# A minibinder interface with PTS sugar transporter subunit IIA

The starting design was a 67-residue minibinder that laid two helices against its target, PTS sugar transporter subunit IIA from Brachybacterium.

Target sequence: MSTSLTQLITDEHVILGARPQSWKDAIRLAAAPLVASASVTDHYIDRMIEVVQAYGPYIVLAPGVALAHAQPDGSVTRTAMSAMTVPEGVSFGHDENDPVRLVLCLAAADSTSHLEALKAFVQIMRDPDAVDRLVLATSPQGFRTLLEPSPL

Starting binder sequence: DSSEEESLKRLMALLFRFRFIFMRFFIRAAREASEESSEEIFEEFEEFLEFFLRAFERLEEKLRQLR

Predicted starting complex, target first:
Amino acid sequence: MSTSLTQLITDEHVILGARPQSWKDAIRLAAAPLVASASVTDHYIDRMIEVVQAYGPYIVLAPGVALAHAQPDGSVTRTAMSAMTVPEGVSFGHDENDPVRLVLCLAAADSTSHLEALKAFVQIMRDPDAVDRLVLATSPQGFRTLLEPSPL
Amino acid sequence: DSSEEESLKRLMALLFRFRFIFMRFFIRAAREASEESSEEIFEEFEEFLEFFLRAFERLEEKLRQLR
Repeated sequence: MSTSLTQLITDEHVILGARPQSWKDAIRLAAAPLVASASVTDHYIDRMIEVVQAYGPYIVLAPGVALAHAQPDGSVTRTAMSAMTVPEGVSFGHDENDPVRLVLCLAAADSTSHLEALKAFVQIMRDPDAVDRLVLATSPQGFRTLLEPSPL
Repeated sequence: DSSEEESLKRLMALLFRFRFIFMRFFIRAAREASEESSEEIFEEFEEFLEFFLRAFERLEEKLRQLR
């Protein structure tokens, strides 16, 4: 049975309509539910920001979407994801894919969980309209429903 | 040896990032392809990720042995 992003992103891990001040603020806001649910520590958030500071906005993987992450280093208690929509957009500094309107945070406790989450993410993002639909969600439950594979 | 340990950590960090560069390429290719070709591209992506997982696990095991 394959992993679905809906299994990793609970209602409490969804933030709709955020207006972050900067890309750093976007990562902090998007990751806050993971700290609140004890899935990660605050150190993991610092690590995600440090990676982008060091290596640039490589985490902006397609127009409008970033997938924040860091290597596991003991600061991830369990595999989880969060999602945050930013209808007005926020700049991460990516030449082609800015502005970002969807920020996902992935905390994977091991390499296998990390891999399965990446497969599920790419499966959703193969659809060029995915970000537009997700940004329009009006409830965490509605957002998570859109993450299910479409029969159409 | 802390030098060997640091070299392994740097290699693991490099591989971790290259995966994301490759993901951007696959997403773009899949979006531009026909529906049938997009499925083939996704299958190639999955094979790449499985290979990456095994390589990363081998490096993790080597790092544990140094500890």

On the binder's first helix, Phe16, Arg17, Phe20 and Met23 covered a target surface that included Tyr55, Tyr58, Leu61, His69 and Leu118. The second helix ran along target Leu115, Lys119, Val122 and Arg126. All structures and effects on binding described here were predicted computationally, not measured in a laboratory. Each candidate was made from, and compared with, the incumbent, the best design at that point.

## The early first helix and the contact with target Leu118

Candidate 1, K9R, retained the predicted affinity of the starting design, which remained the incumbent. Neither lysine nor arginine made steady contact with the target from this first-helix position, and the charge was conserved.

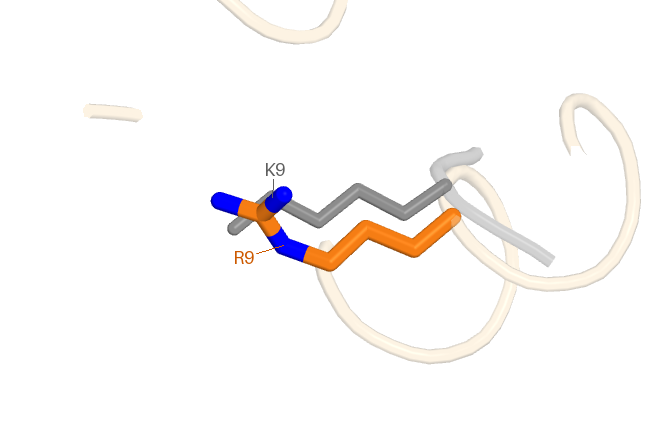
K9R, with the old side chain in gray and the new one in orange; target residues, blue in other close-ups, are too distant to be drawn. Only one of the repeated predictions is pictured each time, with dashes for its possible hydrogen bonds; the text counts only contacts that most of the models share.

Candidate 2 combined A13H and L49V, which worsened predicted binding. On the first helix, His13 gained a hydrogen bond to target Tyr55. On the second, Leu49 had touched target Leu115, Leu118 and Lys119, whereas valine reached only Leu115. Binder Arg17 also lost its hydrogen bond to target Tyr55. This candidate alone could not separate the two changes, and neither was kept.

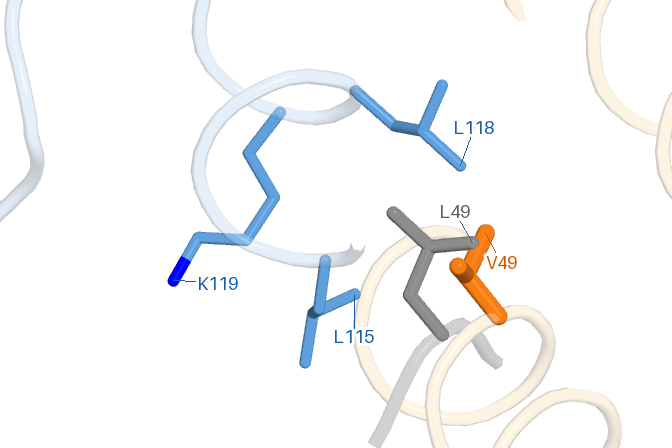
L49V, one of the two changes, beside target Leu115, Leu118 and Lys119.

Candidate 3, L49V alone, was an affinity-reducing change in the model and was discarded. Valine again gave up target Leu118 and Lys119, while binder Phe16 shifted toward target Val51 and Tyr55. Leucine's longer reach probably suited this patch, and valine is also generally less favorable in a helix.

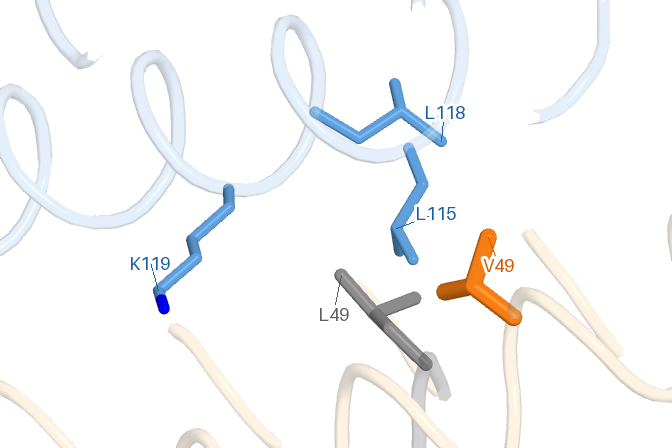
L49V alone, with target Leu115, Leu118 and Lys119.

In complex with the target, candidate 4, M23A, was predicted to bind more favorably and became the incumbent. Met23, on the first helix, had contacted target Leu61, Leu118 and Phe121, of which alanine kept only Leu118. Binder Phe45 now reached target Leu118, and binder Phe20 exchanged target Ile59 for His114. Removing bulk may have let these aromatic side chains settle better.

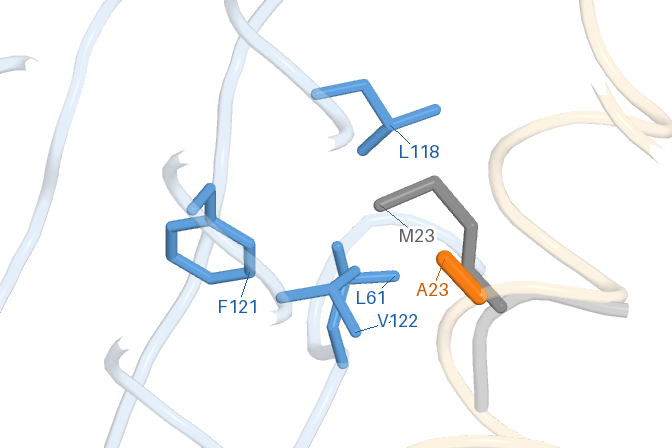
M23A among target Leu61, Leu118, Phe121 and Val122.

## Around target Glu96 and Arg126

The modeled complex suggested that candidate 5, R28H with S38E, loosened binding, and both changes were dropped. Arg28, on the first helix, had formed a salt bridge with target Glu96, but histidine found no steady partner. On the second helix, Glu38 replaced serine's hydrogen bond to target Arg126 with a salt bridge. The lost bridge may have outweighed the new one, although neither change was tested alone.

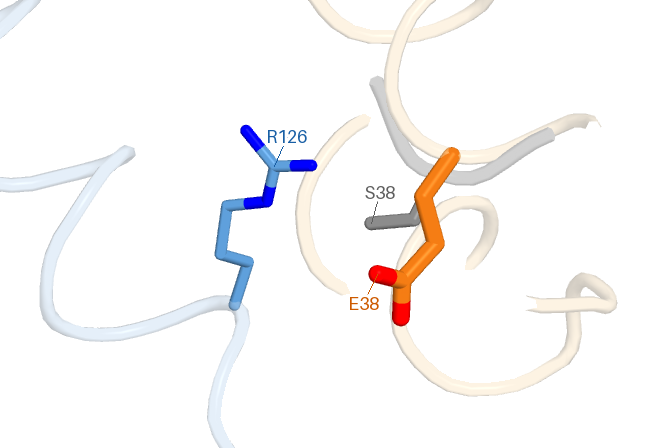
S38E, one of the two changes, beside target Arg126.

Carrying R24L, candidate 6 was expected to attach less firmly and was set aside. Both side chains rested against target Leu61 from the first helix, so the direct contact did not explain the result. Elsewhere, binder Phe45 lost target Leu118, and binder Glu46 gained a salt bridge to target Lys119. A wholly nonpolar residue may have been a poorer match for nearby target His94, Glu96 and Asn97.

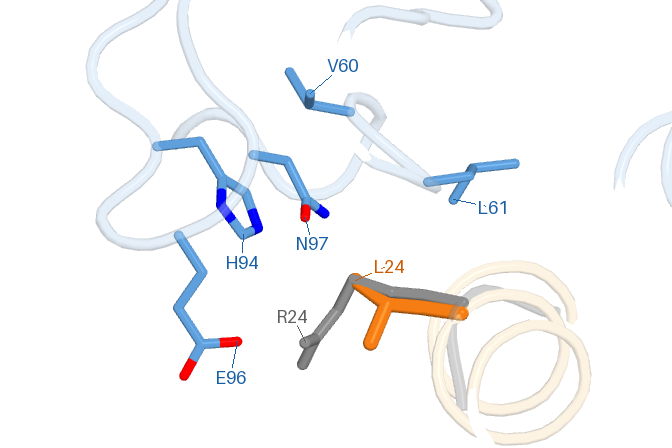
R24L near target Val60, Leu61, His94, Glu96 and Asn97.

## Along the binding face of the helices

Candidate 7, R17G, had sharply diminished predicted affinity and was rejected. Arg17 had lain against target Tyr55 and Tyr58 and hydrogen-bonded to the former, while glycine engaged neither. Binder Leu49 also lost target Leu118. The large penalty plausibly reflected both the uncovered tyrosines and glycine's tendency to destabilize a helix.

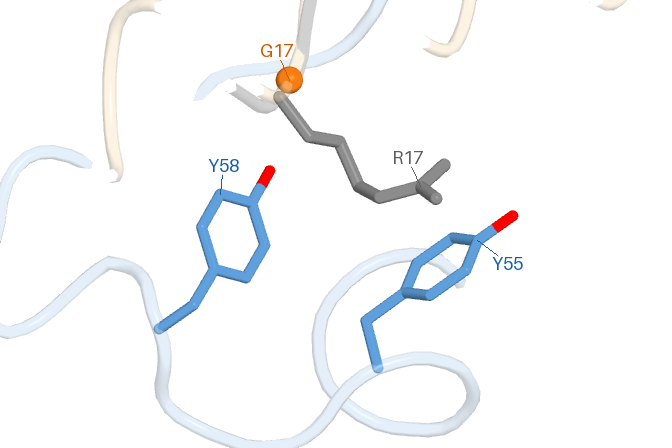
R17G opposite target Tyr55 and Tyr58.

Candidate 8 introduced F16Q, which left predicted binding about the same and was not adopted. Phe16 had spanned the target loop from His69 to Pro72 and touched His114. Glutamine kept only target His114 but hydrogen-bonded to it, and binder Glu60 gained a hydrogen bond to target Ser111. These polar contacts may have offset the lost packing.

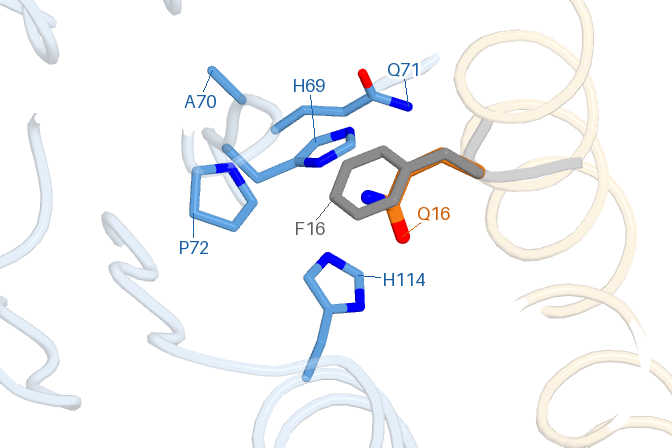
F16Q with target His69, Ala70, Gln71, Pro72 and His114.

Candidate 9, A30M, was computed to enhance affinity and became the incumbent, with M23A retained. Late in the first helix, methionine contacted target Arg126, as alanine had. Binder Ile27 gained target Leu61 and binder Glu46 formed a salt bridge with target Lys119, while binder Phe42 lost target Arg126. The longer side chain may have covered the arginine's aliphatic stem better, though the contacts did not establish this.

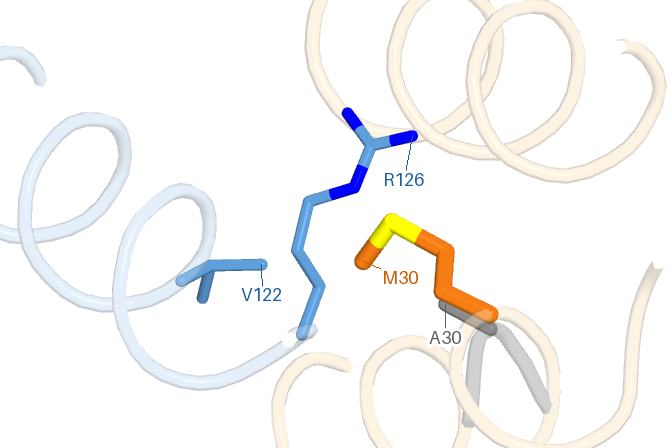
A30M beside target Val122 and Arg126.

Candidate 10, F20E, was predicted to bind less favorably than the incumbent and was discarded. Phe20 had occupied a pocket formed by target Tyr58, Leu61, Leu67, His69, His114 and Leu118. Glutamate kept only Tyr58 and His69 of these. A charged carboxylate was probably ill suited to the leucine-lined space that the ring had filled.

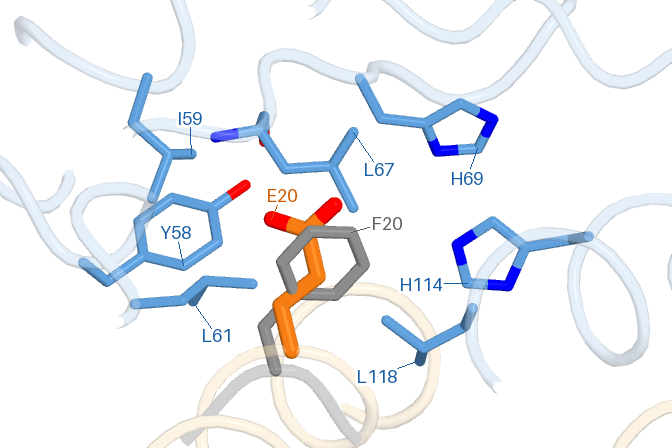
F20E among target Tyr58, Leu61, Leu67, His69, His114 and Leu118.

For candidate 11, F20Y with L53N, the modeled complex indicated tighter binding. Tyr20 kept the pocket contacts of phenylalanine and added a hydrogen bond to target His114. On the second helix, Asn53 preserved leucine's contacts with target Ser111 and Leu115 and hydrogen-bonded to Ser111 and Thr112. Binder Arg19 also gained hydrogen bonds to target Ser111, and binder Glu50 a salt bridge to target Lys119. Adding polar bonds while preserving packing probably helped, but neither change could be credited alone. Both joined M23A and A30M in the incumbent.

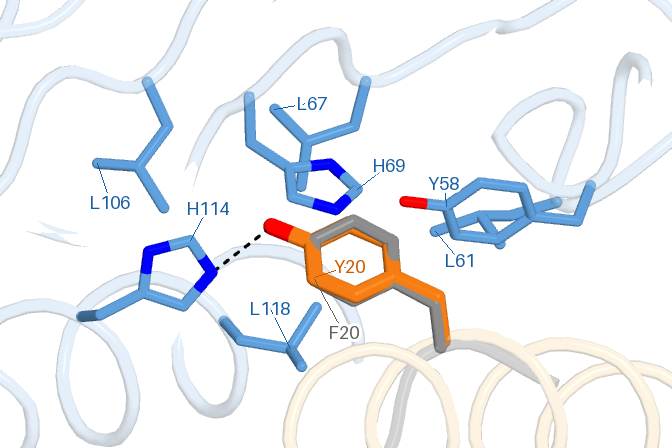
F20Y, one of the two changes, among target Tyr58, Leu61, Leu67, His69, His114 and Leu118.

## Charged positions around the interface

With R10K, candidate 12 retained the incumbent's predicted affinity and did not replace it. Neither basic side chain engaged the target steadily from this early part of the first helix.

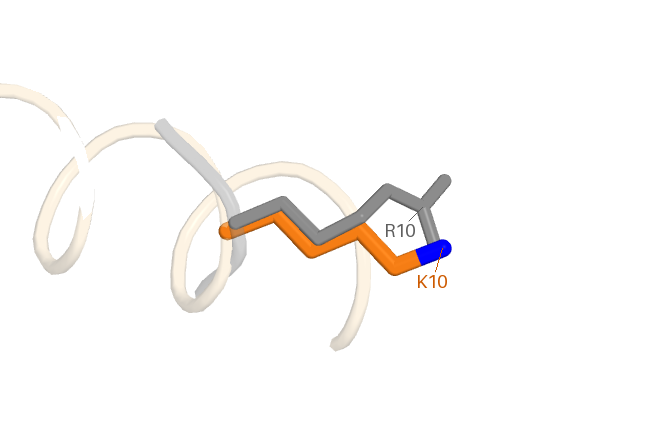
R10K, with no target residue near enough to be drawn.

Candidate 13 carried E50N, which had little effect on predicted binding and was not kept. On the second helix, Glu50 had touched target Leu115 and formed a salt bridge with Lys119, but had also sat near target Glu116. Asparagine only grazed target Leu115. Losing an attraction and a repulsion together may have evened out.

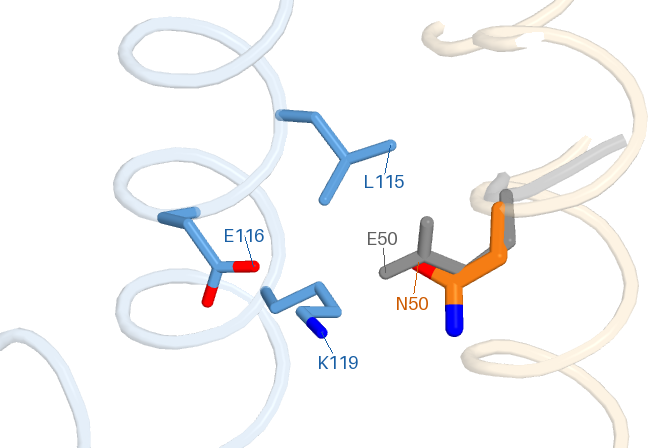
E50N near target Leu115, Glu116 and Lys119.

Candidate 14, E39D, was an affinity-neutral change in the model, so the incumbent stood. The shorter aspartate preserved the salt bridge from the second helix to target Arg126, which probably explained the tolerance.

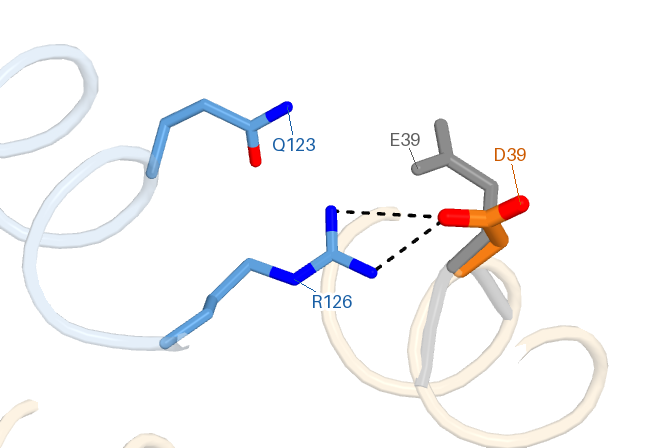
E39D beside target Gln123 and Arg126.

Candidate 15 repeated K9R on the current incumbent and was computed to bind about as favorably. Binder position 9 still had no stable partner on the target, and lysine was kept.

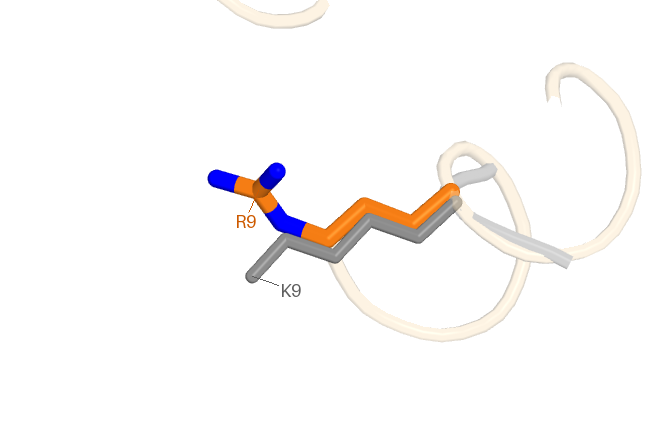
K9R in the later background, with no target residue within drawing range.

Modeling suggested that candidate 16, E39A, did not appreciably alter binding, and it was not carried forward. Alanine gave up the salt bridge and scarcely reached target Arg126. Binder Arg19 gained a hydrogen bond to target His114, while binder Tyr20 lost target Leu118. The bridge appeared dispensable, perhaps because other binder residues still engaged target Arg126.

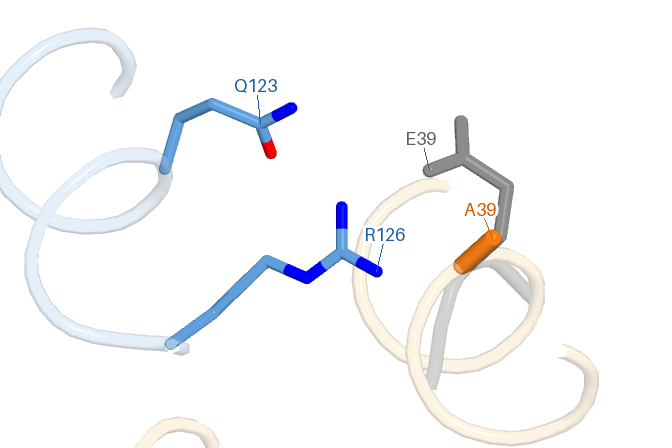
E39A beside target Gln123 and Arg126.

## The first helix near target Leu61 and Tyr55

Carrying R24Y, candidate 17 was predicted to attach about as firmly as the incumbent, which was kept. Tyrosine maintained the contact with target Leu61, reached His94 and hydrogen-bonded to Glu96. These additions brought no evident gain, but the result suggested that a large side chain with a polar tip could stand in for arginine where leucine could not.

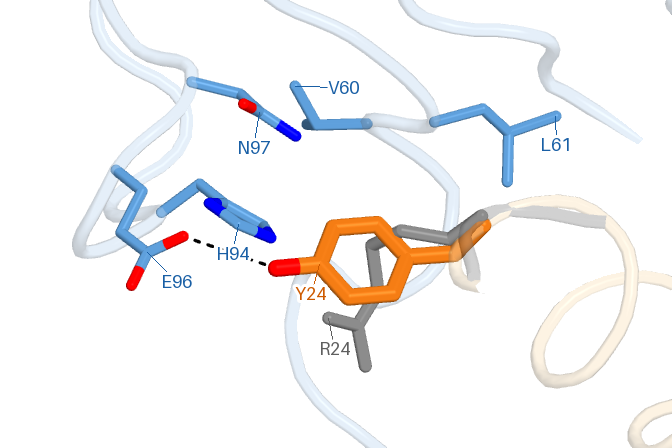
R24Y near target Val60, Leu61, His94, Glu96 and Asn97.

Candidate 18, R17I, retained predicted affinity without displacing the incumbent. Isoleucine lost the hydrogen bond to target Tyr55 but still lay against Tyr55 and Tyr58. Set beside the glycine result, this implied that packing and helix stability mattered more here than charge or the hydrogen bond.

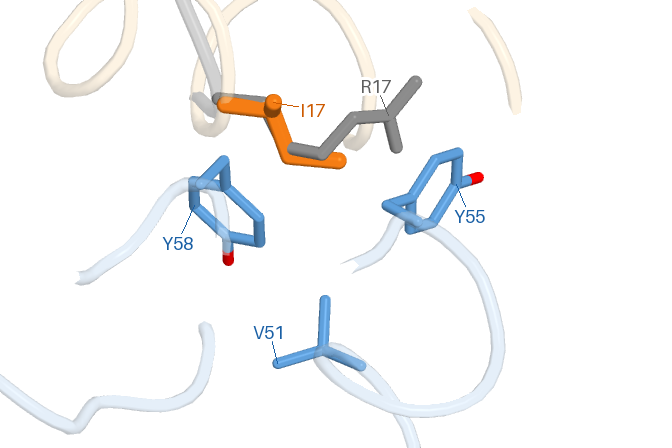
R17I with target Val51, Tyr55 and Tyr58.

## The interface as a whole

The best design was candidate 11, which carried M23A, A30M, F20Y and L53N. It was predicted to bind far better than the starting design, and its interface was modeled with confidence.

Final binder sequence: DSSEEESLKRLMALLFRFRYIFARFFIRAMREASEESSEEIFEEFEEFLEFFNRAFERLEEKLRQLR

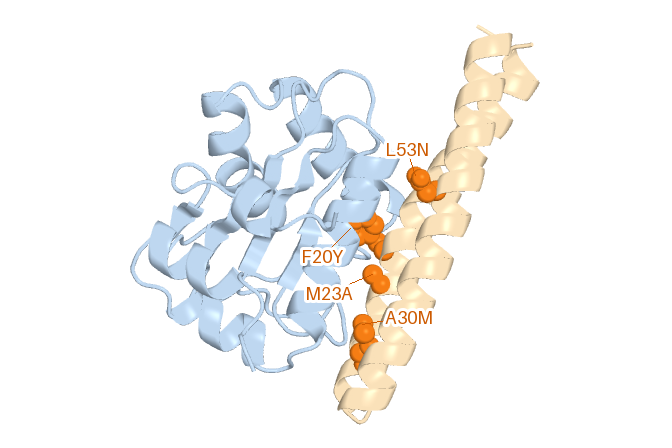
The final complex, with the target in pale blue, the binder in pale orange and the side chains that differ from the start as orange spheres.

The predictions favored a binder with an aromatic ring at position 20, in the pocket around target Leu61, Leu67 and Leu118, and with leucine at 49, reaching target Leu115, Leu118 and Lys119. Binder position 17 needed a side chain able to cover target Tyr55 and Tyr58, whether charged or not. Small alanine was preferred at 23 and longer methionine at 30. Binder Tyr20 and Asn53 were favored as a pair, adding hydrogen bonds to target His114, Ser111 and Thr112. Binder position 24 accepted large residues with polar tips, and positions 9, 10, 16, 39 and 50 tolerated the changes tried. The predictions argued against glycine at 17, glutamate at 20, leucine at 24, valine at 49, and the combination of histidine at 28 with glutamate at 38.